# Mutations in a minibinder against glycine cleavage system H protein

Target, glycine cleavage system H protein from Acidobacteriota: MGNNPNDIIKVTVDKFIFTFPVGLRYSDSGLWIRLEEGLARVGLSDFAQQRNGDIAFANLPDMGSLVDAGDEIASIETVKVNISLPSPLKGRIVETNSALEDSPELINQDPYGSGWMVVLEVEGLEQEIGKLLDADAYARIAQQQADAELKL

Starting minibinder, 63 residues: MSEEKKKIVREAERTIVKIKIAIRILERMANGEYIFGMDIDDDEERLQIAIEKLEKLIELLKQ

Computed backbone of the complex, before any changes:
């Protein structure tokens, strides 16, 4: 019952609710990763999009680009700040979400769906994705960060 | 239009996008929505900074 991969962890901090789908993996920089037919789909988590604010521009890499873990795979510009997003995995960019050129607000409105950013082809994907945070671990980090920002 | 002036226009267009978002944030807060990490004073300050940036960009285009 509590182990269903379609379940969503909800964390309430003060007036704010953050969601963490159980079937995803997460980086400590706030990206989510979904395993899809041997590929890794990557986007910005609900917590990260709320924390960074409304997105004015999303800058995505060129198709075919090679990235190491920690290399910038995307950047976002918000009314608050411009942020470089480090790749959670070493791989090749095989798809980018072209809808974000005209509609970057999809990252805010549907972070786990239409707000996805890139798809990576990763050697040894199952082993590499297992090194990332599960939803419970990431939700605990997010709660600590949210508490700190609200001085709770 | 020169390449330099085209760059200034593009920067102004991007600034206008950020202004529109900041105005929408003010409207959401005025309707009672709580936005994580955002308050009215911070958003108003960002609007003022953006307006000043546009004034400078317009002045550069007049040269």
């Amino acid at each position: 019952m509590g182990n269903n991969p379609n379940d969503i962890i909800k964390v309430t901090v003060d007036k704010f609710i953050f969601t963490f789908p159980v079937g995803l993996r997460y980086s400590d920089s706030g990206l989510w990763i979904r395993l899809e037919e041997g590929l890794a789909r990557v986007g910005l988590s609900d917590f990260a999009q709320q924390r960074n604010g409304d997105i004015a521009f999303a800058n995505l890499p060129d198709m075919g680009s090679l990235v190491d873990a920690g290399d910038e795979i995307a950047s976002i510009e918000t009314v608050k700040v411009n942020i470089s997003l480090p790749s959670p995995l070493k791989g090749r960019i095989v798809e980018t979400n072209s809808a974000l050129e005209d509609s970057p607000e999809l990252i805010n409105q549907d972070p786990y769906g239409s707000g996805w950013m890139v798809v990576l082809e990763v050697e040894g994907l199952e082993q590499e994705i297992g090194k990332l945070l599960d939803a419970d671990a990431y939700a605990r980090i997010a709660q600590q960060q949210a508490d700190a920002e609200l001085k709770l | 239009m020169s390449e330099e002036k085209k760059k200034i226009v593009r920067e102004a267009e991007r600034t206008i996008v950020k202004i529109k978002i900041a105005i929408r944030i003010l409207e959401r807060m005025a309707n009672g929505e709580y936005i994580f990490g955002m308050d009215i004073d911070d958003d108003e300050e960002r609007l003022q900074i953006a307006i000043e940036k546009l004034e400078k960009l317009i002045e550069l285009l007049k040269q």

The binder has two helices joined by a loop. Its first helix lies across target Asp54, Ala56, Phe57, Glu77 and Val79, a nonpolar patch flanked by acids. Its loop places Phe36 in a pocket that includes target Phe16, Phe18, Gln50, Arg51, Ala146, Glu149 and Leu150, and its second helix reaches target Val79 and Lys80.

All structures, and all judgments of whether binding rises, falls or holds, are computed rather than measured. Each step mutates the current lead, initially the starting design, and is compared with it.

Step 1. The Q48K mutation is not predicted to alter affinity appreciably. Neither glutamine nor lysine at this position in the second helix makes steady contact with the target, so the added charge has no evident partner. The lead is unchanged.

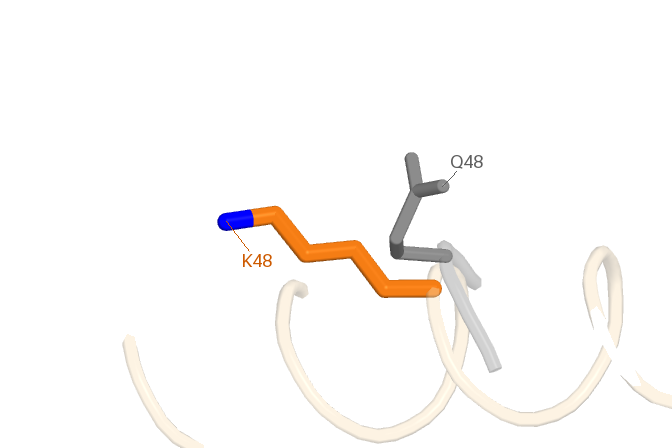
Q48K, with no target residue near enough to draw; close-ups show old side chains in gray, new ones in orange and target residues in blue. Only one of the repeated predictions is pictured each time, with dashes for its possible hydrogen bonds; only those that persist from model to model count as bonds in the text.

Step 2. G37W against the current lead gives the predicted advantage to the lead. The loop glycine forms a backbone hydrogen bond to target Lys80. Tryptophan gives this up, instead packing against target Phe47, Gln50, Arg51 and Glu149 and hydrogen bonding to Glu149. Nearby, binder Phe36 loses contact with target Glu149, and binder Met38 with target Lys80. The bulky ring probably disturbs the seating of the loop by more than its new contacts repay.

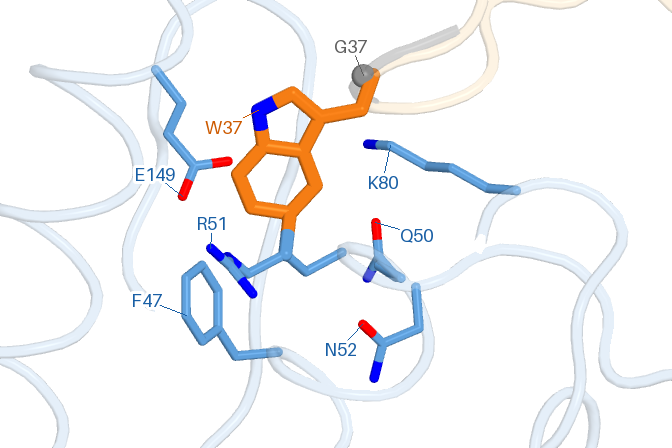
G37W with target Phe47, Gln50, Arg51, Asn52, Lys80 and Glu149.

Step 3. Together, R14H, A22I, F36V and R46A severely compromise predicted affinity, and the complex can no longer be modelled reliably. In the lead, Arg14 forms a salt bridge with target Glu77, Ala22 grazes target Val79, Phe36 fills the pocket and Arg46 hydrogen bonds to the Val79 backbone. Losing a charge pair and shrinking the pocket residue are plausible causes, but no single mutation can be blamed.

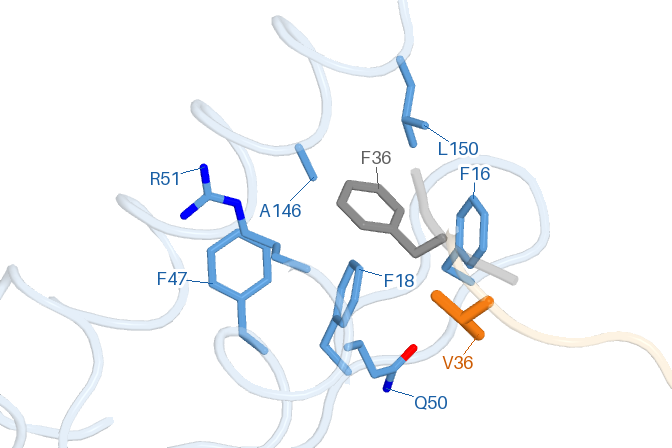
F36V with target Phe16, Phe18, Phe47, Gln50, Arg51, Ala146 and Leu150.

Step 4. Within the binder, E44V increases predicted affinity. Position 44, in the second helix, has no steady target contact with either side chain, and binder Arg46 actually loses its hydrogen bond to the backbone of target Val79. The contacts do not explain the gain. The variant becomes the current lead.

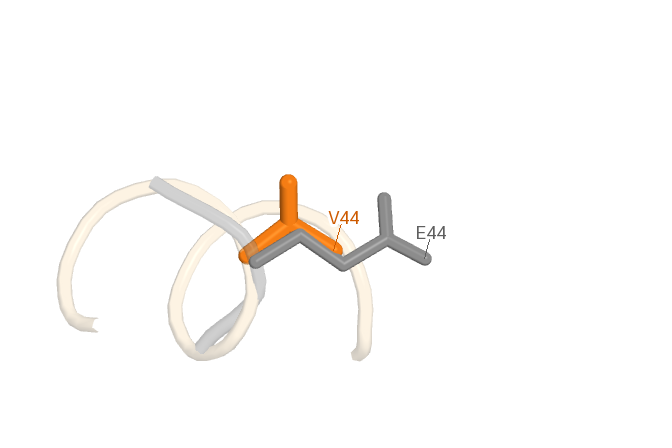
E44V, with no target residue close enough to draw.

Step 5. R46I against the current lead gives the predicted advantage to the variant. Arg46, in the second helix, now only brushes target Val79 and Lys80, whereas isoleucine packs against Val79. A branched hydrocarbon probably suits this valine better than a flexible cation close to a lysine. R46I is carried forward.

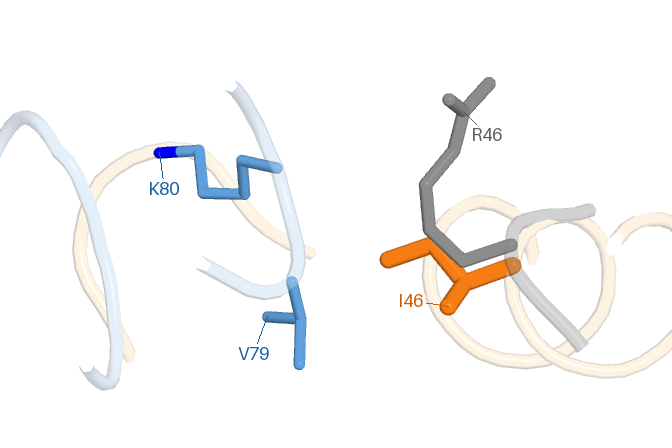
R46I with target Val79 and Lys80.

Step 6. The combination of E3P, K18F, I21V and F36Y boosts predicted affinity. Position 3 stays clear of the target. In the first helix, binder Phe18 gives up the lysine's salt bridge to target Glu77, keeps its packing on Ala56 and Phe57, and adds Val79. Val21 retains the isoleucine's contacts with target Asp54, Ala56 and Val79, while binder Ile25 also comes to rest on Val79. In the pocket, Tyr36 adds packing on target Phe47 and hydrogen bonds to Glu149 and, through the backbone, to Lys80. Fuller coverage of the nonpolar patch may contribute, although this step cannot apportion credit. All four mutations enter the lead.

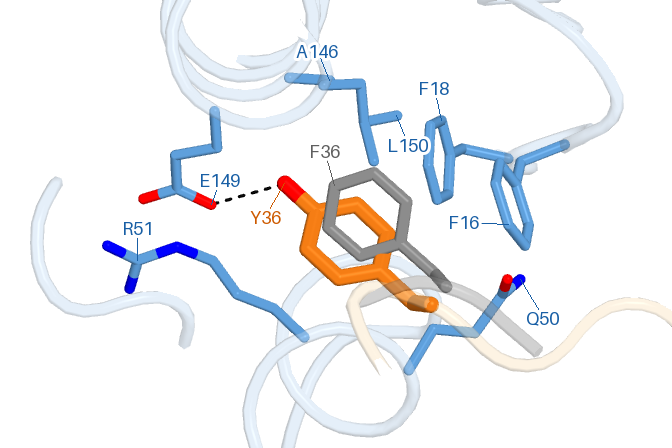
F36Y with target Phe16, Phe18, Gln50, Arg51, Ala146, Glu149 and Leu150.

Step 7. The I25S mutation decreases predicted affinity. Ile25, in the first helix, packs against target Asp54 and Val79, whereas serine keeps only a marginal contact with Asp54. Binder Met38 moves onto Val79 but apparently does not compensate. A small polar side chain seems unable to cover this edge of the patch, and Ile25 is retained.

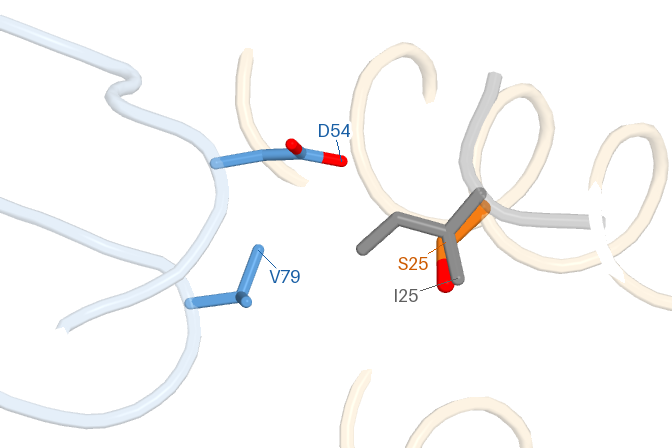
I25S with target Asp54 and Val79.

Step 8. R14E, F18Y, R28S and I35M against the current lead give a large predicted advantage to the lead, and the variant has no dependable bound model. The mutations remove both arginines that form salt bridges, Arg14 to target Glu77 and Arg28 to target Asp54, and put an acid where it could repel Glu77. They also add a hydroxyl at the nonpolar patch and alter a loop residue that grazes target Phe16. Lost charge complementarity is a likely cause, though the effects are not separated.

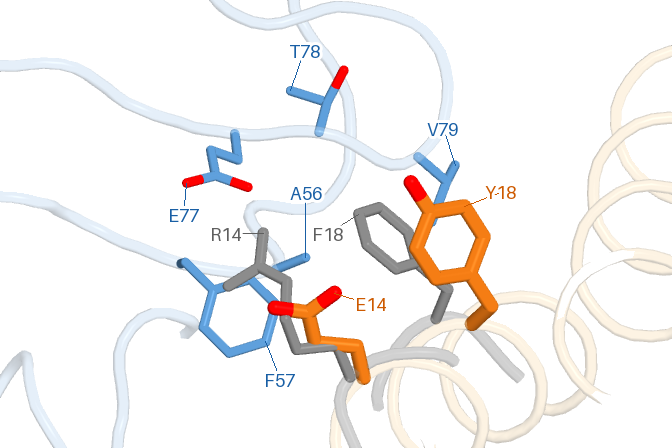
F18Y and R14E with target Ala56, Phe57, Glu77, Thr78 and Val79.

Step 9. The Y34P mutation spares predicted affinity. Proline packs against target Lys15 and Phe16 as tyrosine does, suggesting that this loop contact needs neither an aromatic ring nor a hydroxyl. The lead keeps Tyr34.

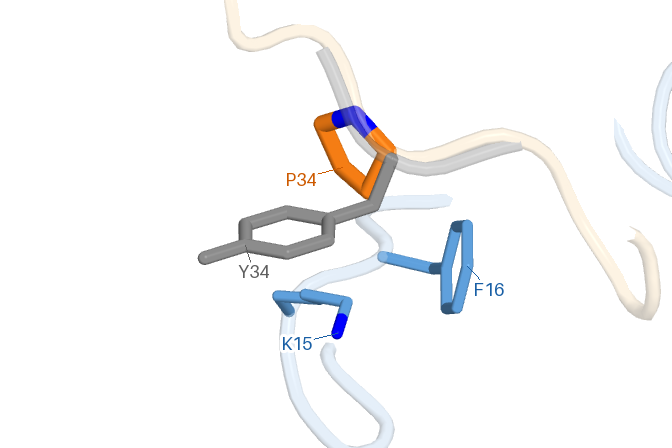
Y34P with target Lys15 and Phe16.

Step 10. Within the binder, I35V leaves predicted affinity about the same. Both residues make only glancing contact with target Phe16 from the loop, so removing one carbon probably costs little buried surface. The mutation is not adopted.

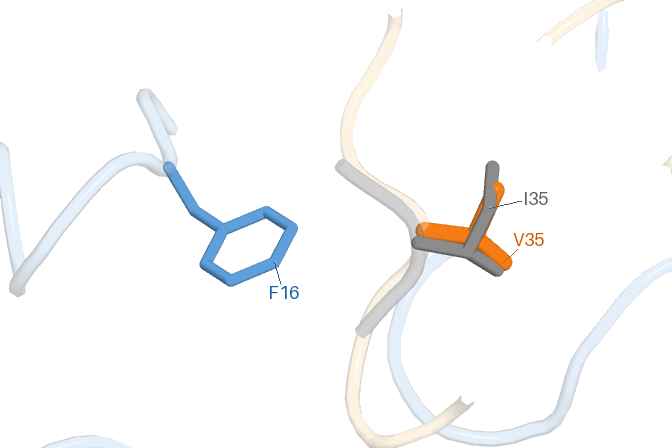
I35V with target Phe16.

Step 11. A12I against the current lead is a predicted tie. Position 12 lies in the first helix but off the interface, and the larger side chain finds no steady target contact either. Ala12 stays.

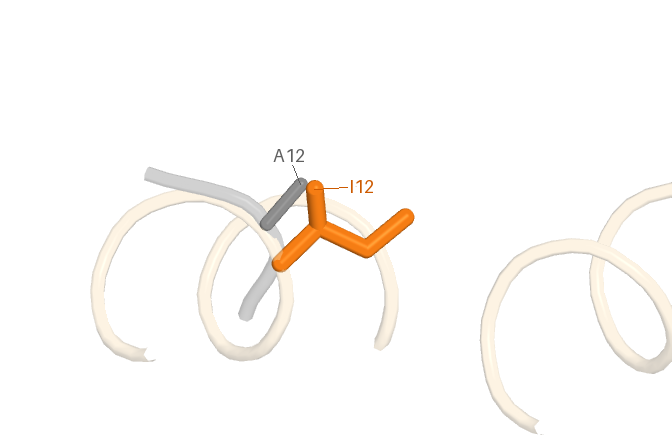
A12I, with no target residue within drawing range.

Step 12. Together, F18K, V21I, Y36F and I46R severely compromise predicted affinity. These mutations restore four starting residues. Binder Lys18 recovers its salt bridge with target Glu77, but positions 18 and 25 lose their packing on target Val79, and Arg46 only skims it. Ile21 keeps the valine's contacts, while Phe36 loses packing on target Phe47 and the hydrogen bond to Glu149. Uncovering Val79 from three sides is a plausible explanation, consistent with the effect of position 46 alone in step 5. The lead stands.

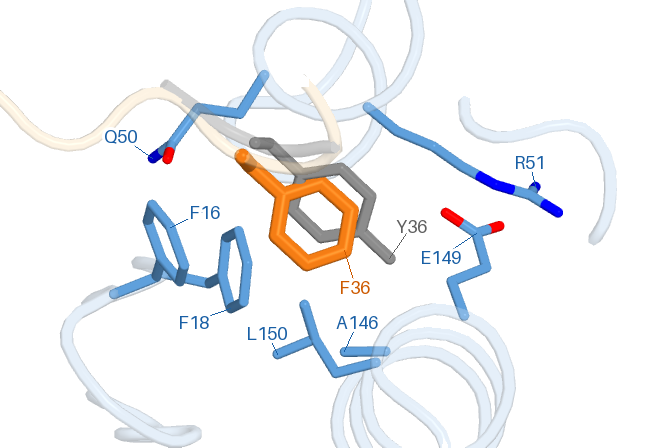
Y36F with target Phe16, Phe18, Gln50, Arg51, Ala146, Glu149 and Leu150.

Step 13. The K7R mutation does not noticeably alter predicted affinity. It preserves the positive charge early in the first helix, where neither residue engages the target steadily. The lead keeps Lys7.

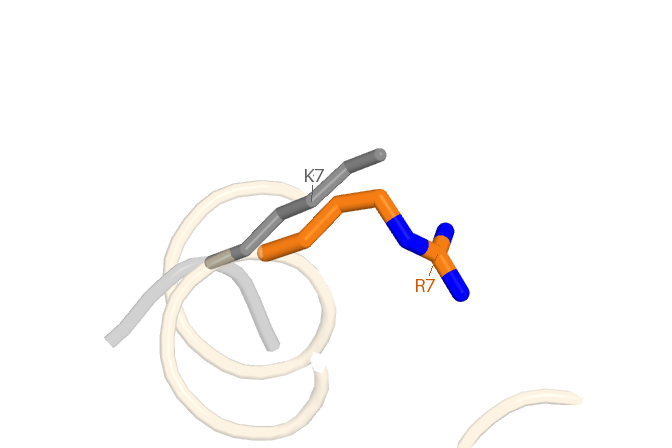
K7R, with no target residue near enough to show.

Step 14. Y36F alone against the current lead is a predicted tie. Phenylalanine loses the hydrogen bond to target Glu149 and the contact with Phe47, but packs against Glu149 and keeps the other pocket contacts and the backbone hydrogen bond to Lys80. The ring therefore seems to matter more than the hydroxyl, and the outcomes of steps 6 and 12 probably arise mainly from the other mutations. Tyr36 remains in the lead.

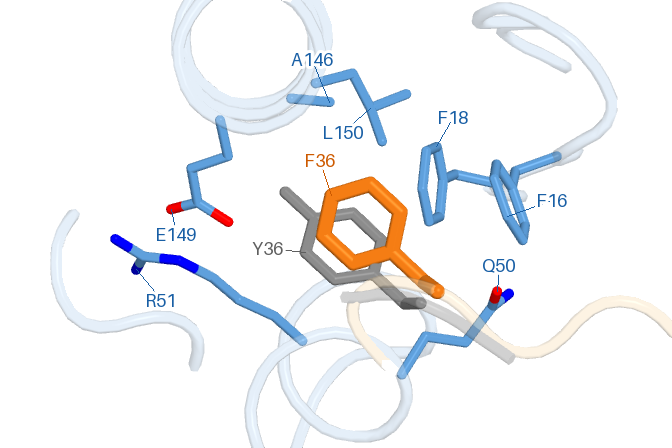
Y36F among target Phe16, Phe18, Gln50, Arg51, Ala146, Glu149 and Leu150.

Step 15. The R14M mutation compromises predicted affinity. Methionine still packs against target Phe57 but cannot form the salt bridge with Glu77. This points to the charge as the useful feature, in keeping with the losses when position 14 changes alongside others in steps 3 and 8. Arg14 is retained.

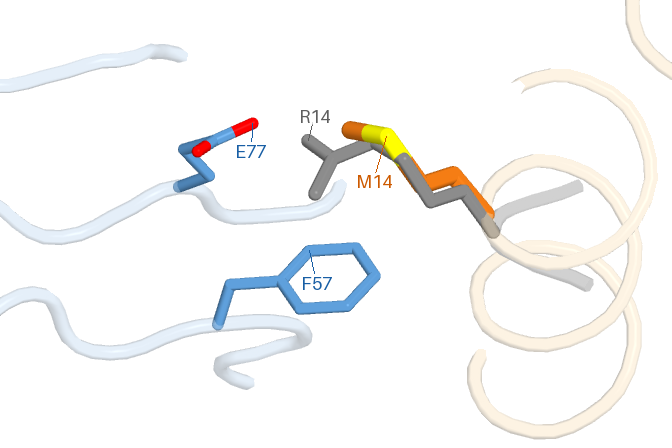
R14M with target Phe57 and Glu77.

Step 16. Within the binder, Y34K leaves predicted affinity essentially unchanged. Lysine maintains the packing on target Lys15 and Phe16, probably through its hydrocarbon stem, with no evident penalty for lying near another lysine. The lead is unchanged.

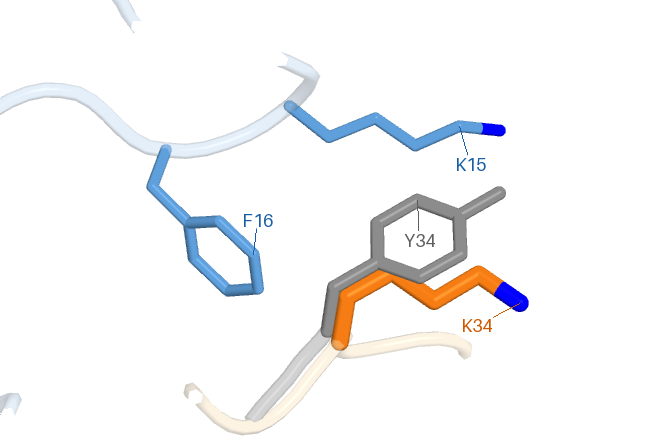
Y34K with target Lys15 and Phe16.

Step 17. Y34F against the current lead is a predicted tie. Packing on target Lys15 and Phe16 persists without the hydroxyl, as it does with proline and lysine. The mutation is not carried forward.

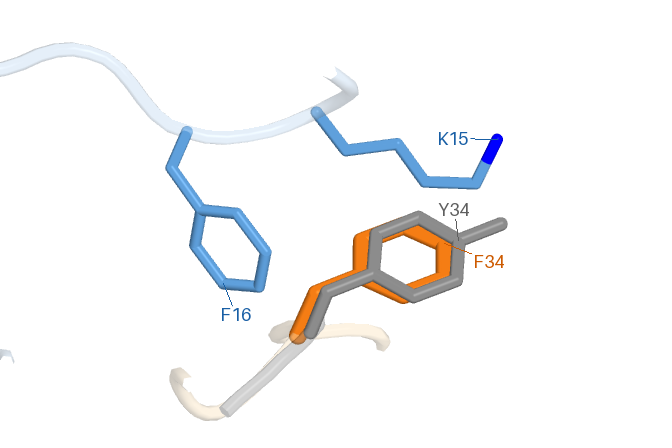
Y34F with target Lys15 and Phe16.

Step 18. The combination of A12I, Y34P, I35V and I40T spares predicted affinity. Position 12 and position 40, in the second helix, stay off the interface. Pro34 still packs on target Lys15 and Phe16, and Val35 still grazes Phe16. Binder Phe18 gains a contact with target Thr78, with no clear benefit. The lead stands.

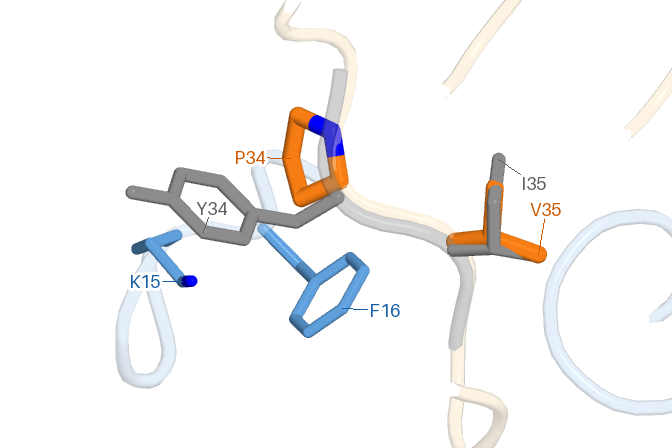
Y34P and I35V with target Lys15 and Phe16.

The best design is the lead from step 6, carrying E3P, K18F, I21V, F36Y, E44V and R46I. It is predicted to bind far better than the starting design, and its interface is modelled with confidence.

Final design: MSPEKKKIVREAERTIVFIKVAIRILERMANGEYIYGMDIDDDVEILQIAIEKLEKLIELLKQ

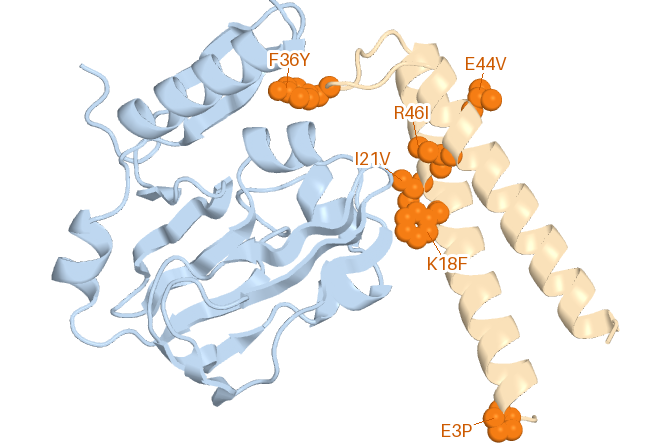
The final complex, with the target in pale blue, the binder in pale orange and side chains that differ from the start as orange spheres.

The predictions favor a binder that covers target Ala56, Phe57 and especially Val79 with nonpolar side chains. Binder Val17, Phe18, Val21, Ile25 and Ile46 do this, with single mutations supporting the two isoleucines directly. Positive charges suit the flanking acids: binder Arg14 pairs with target Glu77, and binder Arg28 with target Asp54, although Arg28 is never tested alone. At binder position 36, either tyrosine or phenylalanine fills the pocket by target Phe16 and Phe18. Position 34 accepts varied side chains, and the mutations tried at 7, 12, 35 and 48 make little difference alone. Valine is favored over glutamate at 44 for reasons the contacts do not reveal.

The predictions disfavor removing the positive charge at binder position 14, placing a small polar residue at 25, returning arginine to 46 or replacing Gly37 with a residue as bulky as tryptophan. They also caution against stripping the ring from position 36, though that change is seen only in combination.